# Mutations in a nanobody designed against VirB7

The target was the type IV secretion system putative lipoprotein VirB7.

Target sequence: MKKIFLLAAVALVALSGCNAPKDGYELVWADEFEQDGAPNPENWTYELMRKGQVNNEEQEYVESLDNAWVEDGILHIKAIKDGDRITSARLISQGKQSWTYGRVEARLKVPAGLGVWPAFWMLPNKSQYGGWPRCGEIDIMEFVGYQPTTIHGTIHTGKYNHMIGTQKGTNTQVPTCTEDYHIYTLDWTPENITISVDGNAYFSFDNDGAGDPGTWPFDQPFYIIMNVAFGGGWGGAEGVDYNVLPAEMLVDWVRVYQKTAE

Starting nanobody, numbered sequentially: QVQLVETGGGLVQAGGSLRLSCATSGFPLSLRIAGWYRQAPGKERELVASIDVDGGTYYADSVKGRFTISRDNAKNTISLEMNSLKPDDTAVYYCNIRVLRGTEPLNWGQGTQVTVSS

Structure prediction before any mutation:
């Protein structure tokens, strides 16, 4: 479609055409991955981690266009086996883009294969409540290859975390999650966290109102993380198949909306 | 196939020490969250300590500073070192494992009795 610049004197008309508000939400940030090459450095950092640094995962996270790049409006995040070495990318918006409350969503397609562990999730930008798990974690989407149609949504807090088996979350069936793009959504308010796939909510977690960061540390800015892990304590829980590598998550867009004061 | 066998319990005077051991088989211990639970007569089973795949630990407030959980993945062993024991620590102690973030059922052994006399 051709752009119309009819109202240069009314530049405000051009501002009204992007992503109409939904349920009182207005778009406050997006990465549409429109520029080929490296992920936009104003939004993303490649987080570096050695093999097994977290969760006994088998990949290392490196800074390489082989493991994360933008092409034709799509972000690619790719785990690659080269001999005994497995490389991947973990992209973070920490220190660049973070939000308190809103609708945070991405349109993405997860890789298939025994051992893959793609994720779209959030950690606090600068925690005021100490380290993990007290600082909080919001897992908008996790997938493990040994559960090939199952999508998970989870939160972790000081009281509710996987160390003690008290994390709050659930799963839903998305039979085509490795074949087609789906929209993974966090709705995040001072009172509630809700996680949805394609507009269908399947997990809800209420703020208990106690004012205790051990149960609700979600009143602070969080940043986005996107990665593809391989193996480890969850991805490798039923073994791995190295022949599924290379494996990639494809991300069409990431968008954040917030309510206007009205 | 999955087995967890607790040993090292016994009778000890208050202020004493015990070391519990859990021999594991039938799964890769390095990929599991491991824990020790206890159950006193007439009470619910409670988590005492856990250790994750990265070596992070958790302790219940009632045992913090007195108990130490550890694992030896090469020997398939989970241990609980218990110091400064109190009569309230009297219970059957169980080790357990979980898949990280999974919904897998906990596996329970028969446990080992710890009795702390005053």
């Amino acid at each position: 479609m051709k752009k119309i610049f009819l109202l240069a004197a009314v530049a405000l008309v051009a501002l009204s055409g992007c992503n109409a508000p939904k349920d009182g939400y207005e778009l406050v940030w997006a990465d549409e991955f429109e520029q080929d090459g490296a992920p936009n450095p104003e939004n993303w950092t490649y987080e570096l981690m050695r093999k097994g640094q977290v969760n006994n995962e088998e990949q290392e996270y490196v800074e390489s266009l082989d493991n994360a790049w933008v092409e034709d409006g799509i972000l690619h995040i790719k785990a690659i086996k080269d001999g005994d070495r497995i490389t991947s990318a973990r992209l973070i918006s920490q220190g660049k883009q973070s939000w308190t409350y809103g609708r945070v969503e991405a349109r993405l397609k997860v890789p298939a294969g025994l051992g893959v562990w793609p994720a779209f999730w959030m950690l606090p930008n600068k925690s005021q409540y100490g380290g993990w798990p007290r600082c909080g974690e919001i897992d908008i989407m996790e997938f493990v290859g040994y559960q090939p149609t199952t999508i998970h949504g989870t939160i972790h807090t000081g009281k509710y975390n996987h160390m003690i088996g008290t994390q709050k979350g659930t799963n839903t069936q998305v039979p085509t999650c490795t074949e087609d793009y789906h929209i993974y959504t966090l709705d995040w308010t001072p009172e509630n966290i809700t996680i949805s796939v394609d507009g269908n909510a399947y997990f809800s977690f209420d703020n208990d109102g106690a004012g205790d960061p051990g149960t609700w540390p979600f009143d602070q800015p969080f940043y986005i993380i996107m990665n593809v892990a391989f193996g480890g304590g969850w991805g490798g829980a039923e073994g791995v198949d190295y022949n599924v590598l290379p494996a990639e998550m494809l991300v069409d867009w990431v968008r954040v909306y917030q309510k206007t004061a009205e | 196939q999955v087995q967890l066998v607790e040993t090292g319990g016994g009778l000890v005077q208050a202020g004493g020490s015990l070391r519990l051991s859990c021999a594991t088989s039938g799964f890769p211990l390095s990929l599991r969250i491991a824990g020790w639970y206890r159950q006193a007569p007439g009470k619910e089973r409670e988590l005492v300590a856990s250790i994750d795949v990265d070596g992070g630990t958790y302790y219940a407030d009632s045992v913090k500073g007195r108990f130490t959980i550890s694992r030896d993945n090469a020997k398939n062993t989970i241990s609980l070192e218990m110091n400064s024991l109190k009569p309230d620590d009297t219970a059957v102690y169980y080790c357990n494992i979980r898949v990280l973030r999974g919904t897998e059922p906990l596996n329970w052994g028969q446990g080992t009795q710890v009795t702390v006399s005053s």

All structures and effects reported here rest on computational prediction rather than measurement.

(1) V99I, in CDR3 of the binder, was predicted to be neutral. Valine lay against target A237 and isoleucine did the same, while binder R98 picked up a contact with target I164. The extra carbon apparently fitted but found no new partner, and the starting design remained the running best.

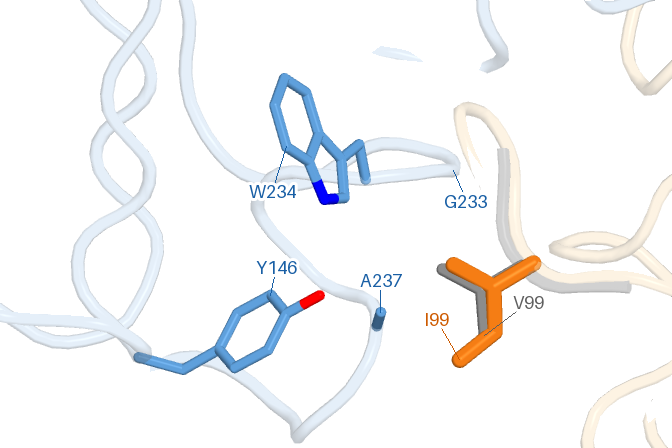
V99I near target Y146, G233, W234 and A237, with the old side chain in gray, the new one in orange and target residues in blue. Only one of the repeated predictions is pictured each time, with dashes for its possible hydrogen bonds; the text follows the consensus of the predictions, so the two can differ.

(2) D54Y, in CDR2, was predicted to weaken binding and was not kept. The aspartate had rested on target V54 and hydrogen-bonded to the backbone of target N55 and N56, whereas tyrosine merely leaned on N56. The binder shifted, bringing its R32 to target A237 and E238 but drawing its S30 away from target N56 and its L31 away from target G232 and G233. A short carboxylate can accept hydrogen bonds from backbone amides, and the bulky ring probably could not anchor the loop in this way.

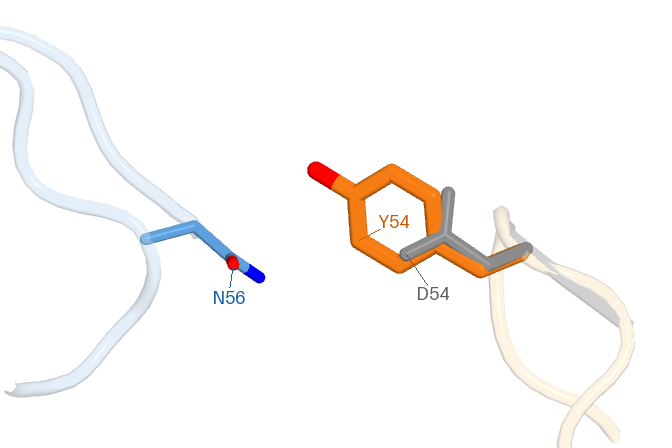
D54Y beside target N56, with the old binder superimposed on the new pose.

(3) For R98Q, in CDR3, the predicted effect was strongly negative, and the mutant was dropped. Arginine had formed hydrogen bonds to the backbone of target H162 and M163; with glutamine, the binder could not be placed reliably. The shorter, uncharged side chain may have been unable to reach those backbone carbonyls.

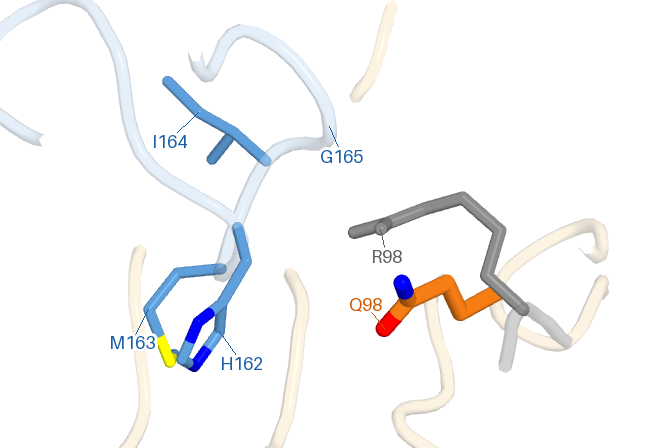
R98Q overlaid on the earlier design's pose, with target H162, M163, I164 and G165.

(4) R101P, also in CDR3, brought a large predicted loss. Arginine had formed salt bridges with target E137, D139 and E142 and lain against target W234, while the mutant had no dependable binding geometry. Proline removes the positive charge and also constrains the backbone, and either change could have contributed. Arginine was retained.

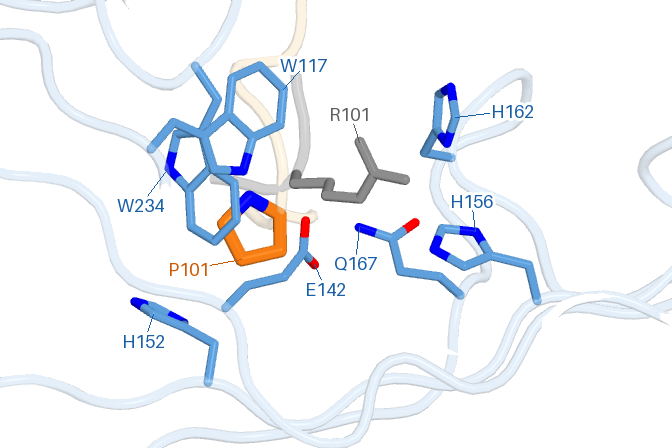
R101P among target residues including W117, E142, H156 and W234.

(5) V53I, in CDR2, was expected to enhance affinity. Valine had contacted target N55, whereas isoleucine met both N55 and N56, and binder R98 gained a contact with target I164. The longer side chain probably fitted more snugly against this target loop. The mutant became the running best.

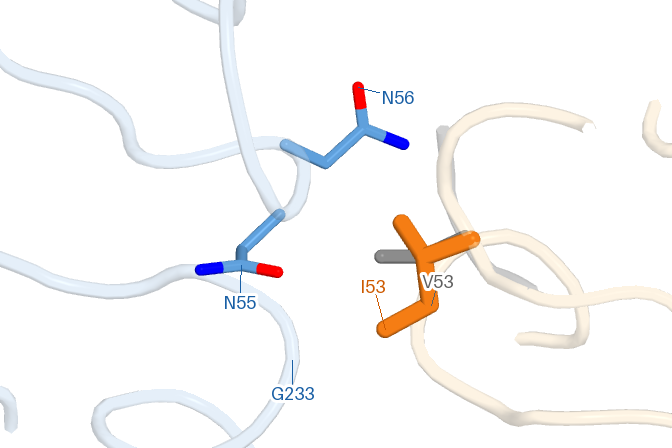
V53I beside target N55, N56 and G233.

(6) I53E and D54Y in CDR2, combined with T103L in CDR3, were predicted to be highly deleterious and were discarded. Binder I53 and D54 had held the target loop from V54 to N56, while binder T103 had no consistent partner. The mutant's position on the target was uncertain. D54Y had been unfavorable alone and was a likely contributor, but the shares of the three mutations could not be separated.

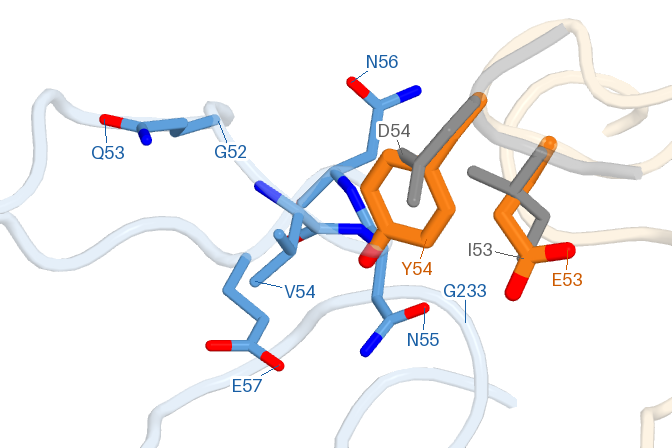
D54Y and I53E overlaid on the earlier design's pose, with target G52 through E57 and G233.

(7) Y58F, in CDR2, left predicted binding essentially unchanged. Either ring sat against target I164, which suggested that the tyrosine hydroxyl added little to this nonpolar contact. The running best kept its tyrosine.

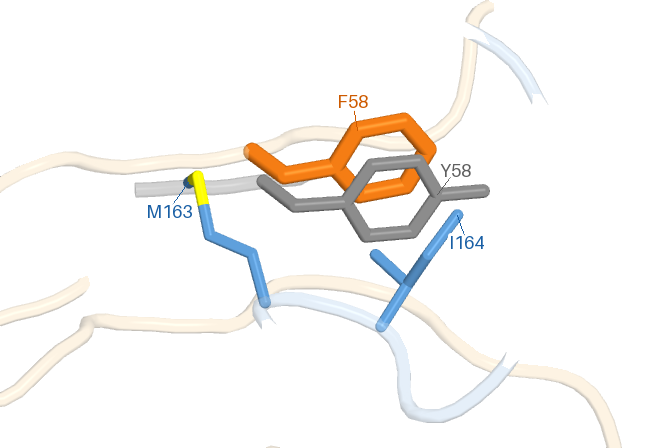
Y58F next to target M163 and I164.

(8) The predicted effect of G56A, in CDR2, was neutral, and it was not carried forward. Glycine had only grazed target M163, and the alanine methyl group made fuller contact. Elsewhere, binder R101 lost its salt bridge to target D139. These changes may have offset each other, or both may have been minor.

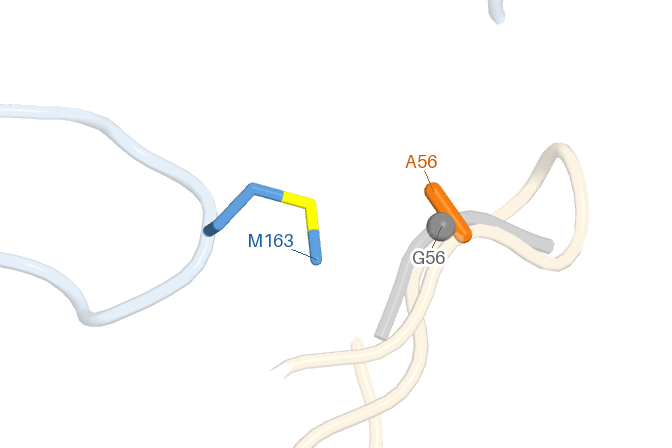
G56A next to target M163.

(9) R101Y, in CDR3, was expected to reduce affinity and was set aside. Tyrosine preserved the contact with target W234 and the backbone hydrogen bond to target Q167. It also lay against target H156 and H162 and hydrogen-bonded to target E142, but the salt bridges to D139 and E142 were gone. Filling this acidic site with a neutral ring therefore seemed a poor substitute for matching its charge.

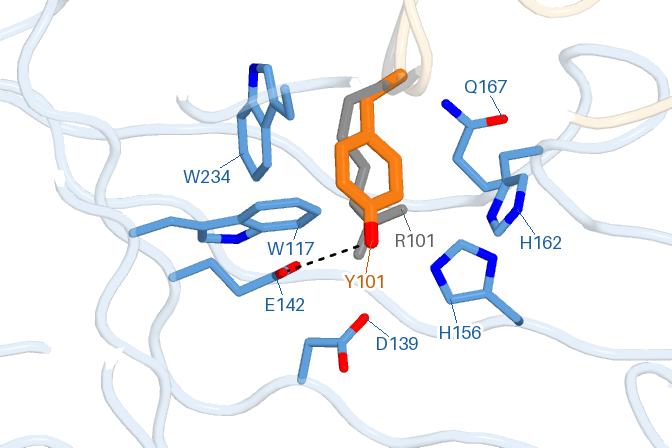
R101Y among target residues including D139, E142, H156, H162 and W234.

(10) R32L in CDR1, together with I53V and Y58W in CDR2, was predicted to weaken binding greatly, so the running best stood. Binder R32 had hydrogen-bonded to the backbone of target A237, and leucine found no lasting contact. Valine still met target N55 and N56, and tryptophan still met target I164, although binder R98 lost its contact with I164. The missing hydrogen bond, the reversal of V53I and the larger ring could each have played a part.

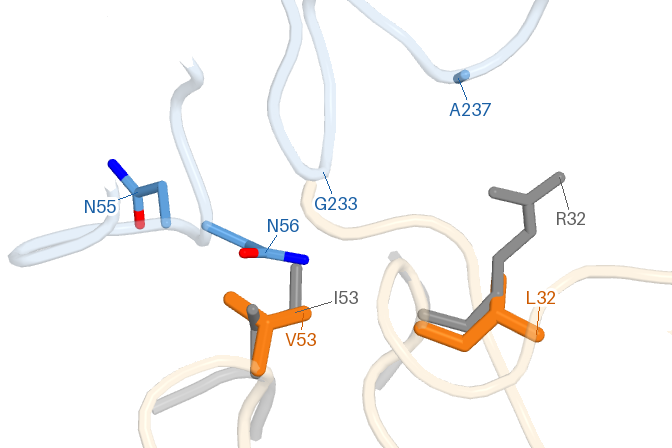
I53V and R32L with target N55, N56, G233 and A237.

(11) A mutant carrying S30D in CDR1, S50Y in CDR2 and R101Y in CDR3 showed a large predicted loss and was rejected. Binder S30 had bonded through its backbone to target N56, S50 had hydrogen-bonded to the backbone of target M163, and R101 had paired with target D139 and E142. No trustworthy arrangement of the mutant complex emerged. The loss exceeded that of R101Y alone, suggesting an added cost from one or both serine replacements.

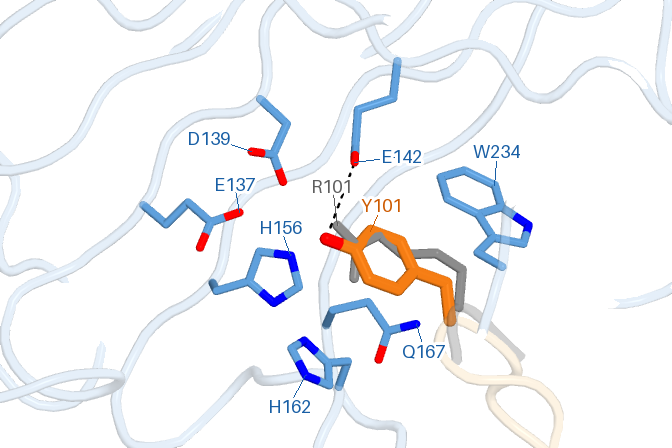
R101Y with target residues including E137, D139, E142 and W234.

(12) The joint predicted effect of S30R in CDR1, I53P in CDR2 and L100Y in CDR3 was strongly negative, and none was kept. Binder I53 had covered target N55 and N56, and binder L100 had nestled among target W117, H162 and W234. The mutant could not be positioned with confidence. Proline may have distorted CDR2, or tyrosine may have crowded the aromatic site, but no mutation was tested separately.

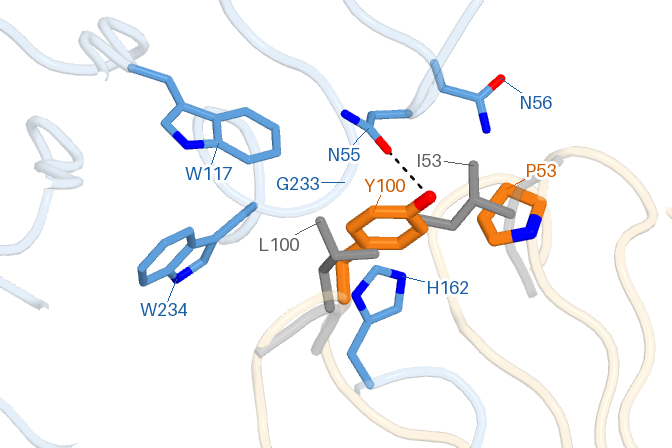
L100Y and I53P with target N55, N56, W117, H162, G233 and W234.

(13) D54Y, now made alone in the CDR2 that carried I53, was predicted to weaken binding markedly and was not retained. Contact with target V54 and the hydrogen bond to the backbone of target N55 gave way to contact with target N56. The binder shifted again, separating its L31 from target G232 and G233 and its I33 from target H162. New interactions, including a salt bridge from binder R32 to target E238, apparently did not compensate. In both backgrounds, the aspartate seemed to help set the binder's orientation.

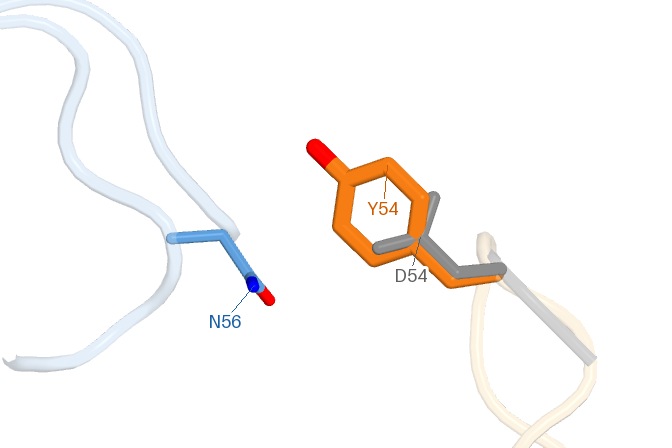
D54Y and target N56, with the old binder aligned to the new pose.

(14) G102E, in CDR3, was predicted to be beneficial and joined V53I in the running best. Glycine had only brushed target Q167, and glutamate made similarly marginal contact with target Y146, Q147, G165 and Q167. These contacts did not explain the gain.

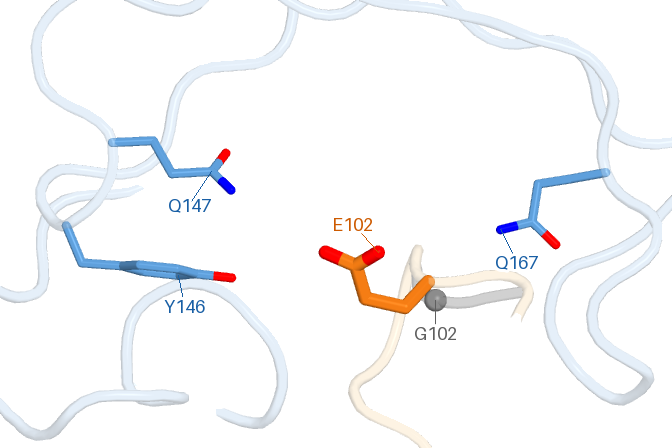
G102E near target Y146, Q147 and Q167.

(15) S50I and G56N in CDR2, with T103Y in CDR3, yielded a predicted gain, and all three were carried forward. Isoleucine exchanged the serine's hydrogen bond to the backbone of target M163 for packing against that residue, which binder Y58 now also reached. The new asparagine, like glycine, scarcely met M163. Binder T103 had by now rested on target G165, whereas tyrosine lay along target Q167 and hydrogen-bonded to the backbone of target G169. Nonpolar cover for the methionine and the longer reach of tyrosine were both plausible causes, but neither was isolated.

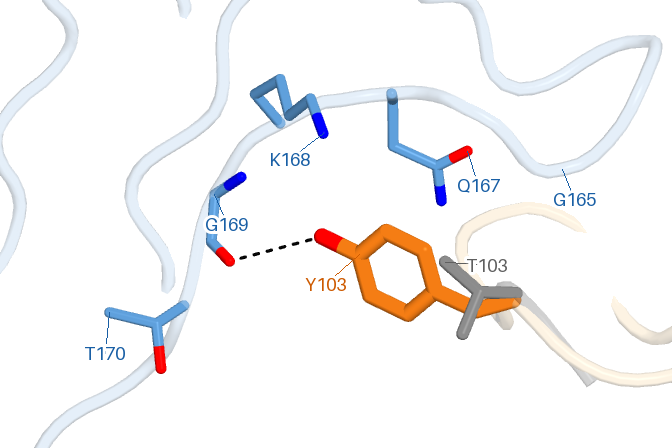
T103Y with target G165, Q167, K168, G169 and T170.

The best design overall carried S50I, V53I, G56N, G102E and T103Y. Its interface was modelled with confidence, and it showed a large predicted gain over the start.

Final sequence: QVQLVETGGGLVQAGGSLRLSCATSGFPLSLRIAGWYRQAPGKERELVAIIDIDGNTYYADSVKGRFTISRDNAKNTISLEMNSLKPDDTAVYYCNIRVLREYEPLNWGQGTQVTVSS

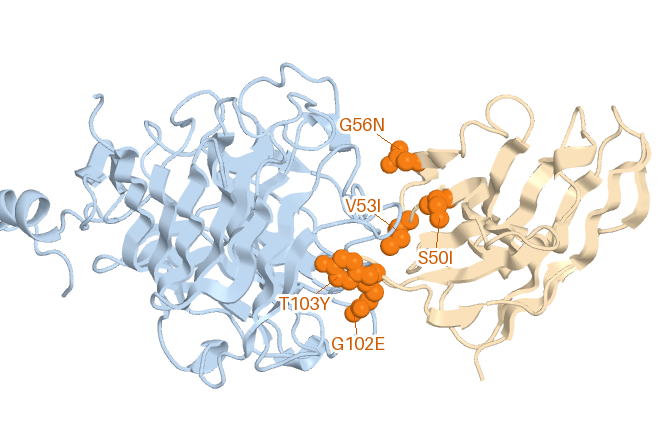
The final complex, with the target in pale blue, the binder in pale orange and side chains that differ from the start as orange spheres.

Taken together, the predictions favored a binder with three polar anchors: arginine at 101 for the target's acidic E137, D139 and E142, arginine at 98 for the backbone of target H162 and M163, and aspartate at 54 for the backbone around target N55. Around these they favored nonpolar packing, with isoleucine preferred to valine at 53 and either tyrosine or phenylalanine at 58 against target I164. Binder L100 lay among target W117, H162 and W234, and binder L31, I33 and L47 added further packing, although none of these four was varied alone. Glutamate at 102 was favored for unclear reasons, while isoleucine at 50, asparagine at 56 and tyrosine at 103 were supported only as a set. Slightly larger side chains, isoleucine at 99 or alanine at 56, offered no advantage. The predictions weighed against removing the charge at 101, shortening 98 to glutamine or placing a bulky ring at 54, even where the replacement made new contacts of its own.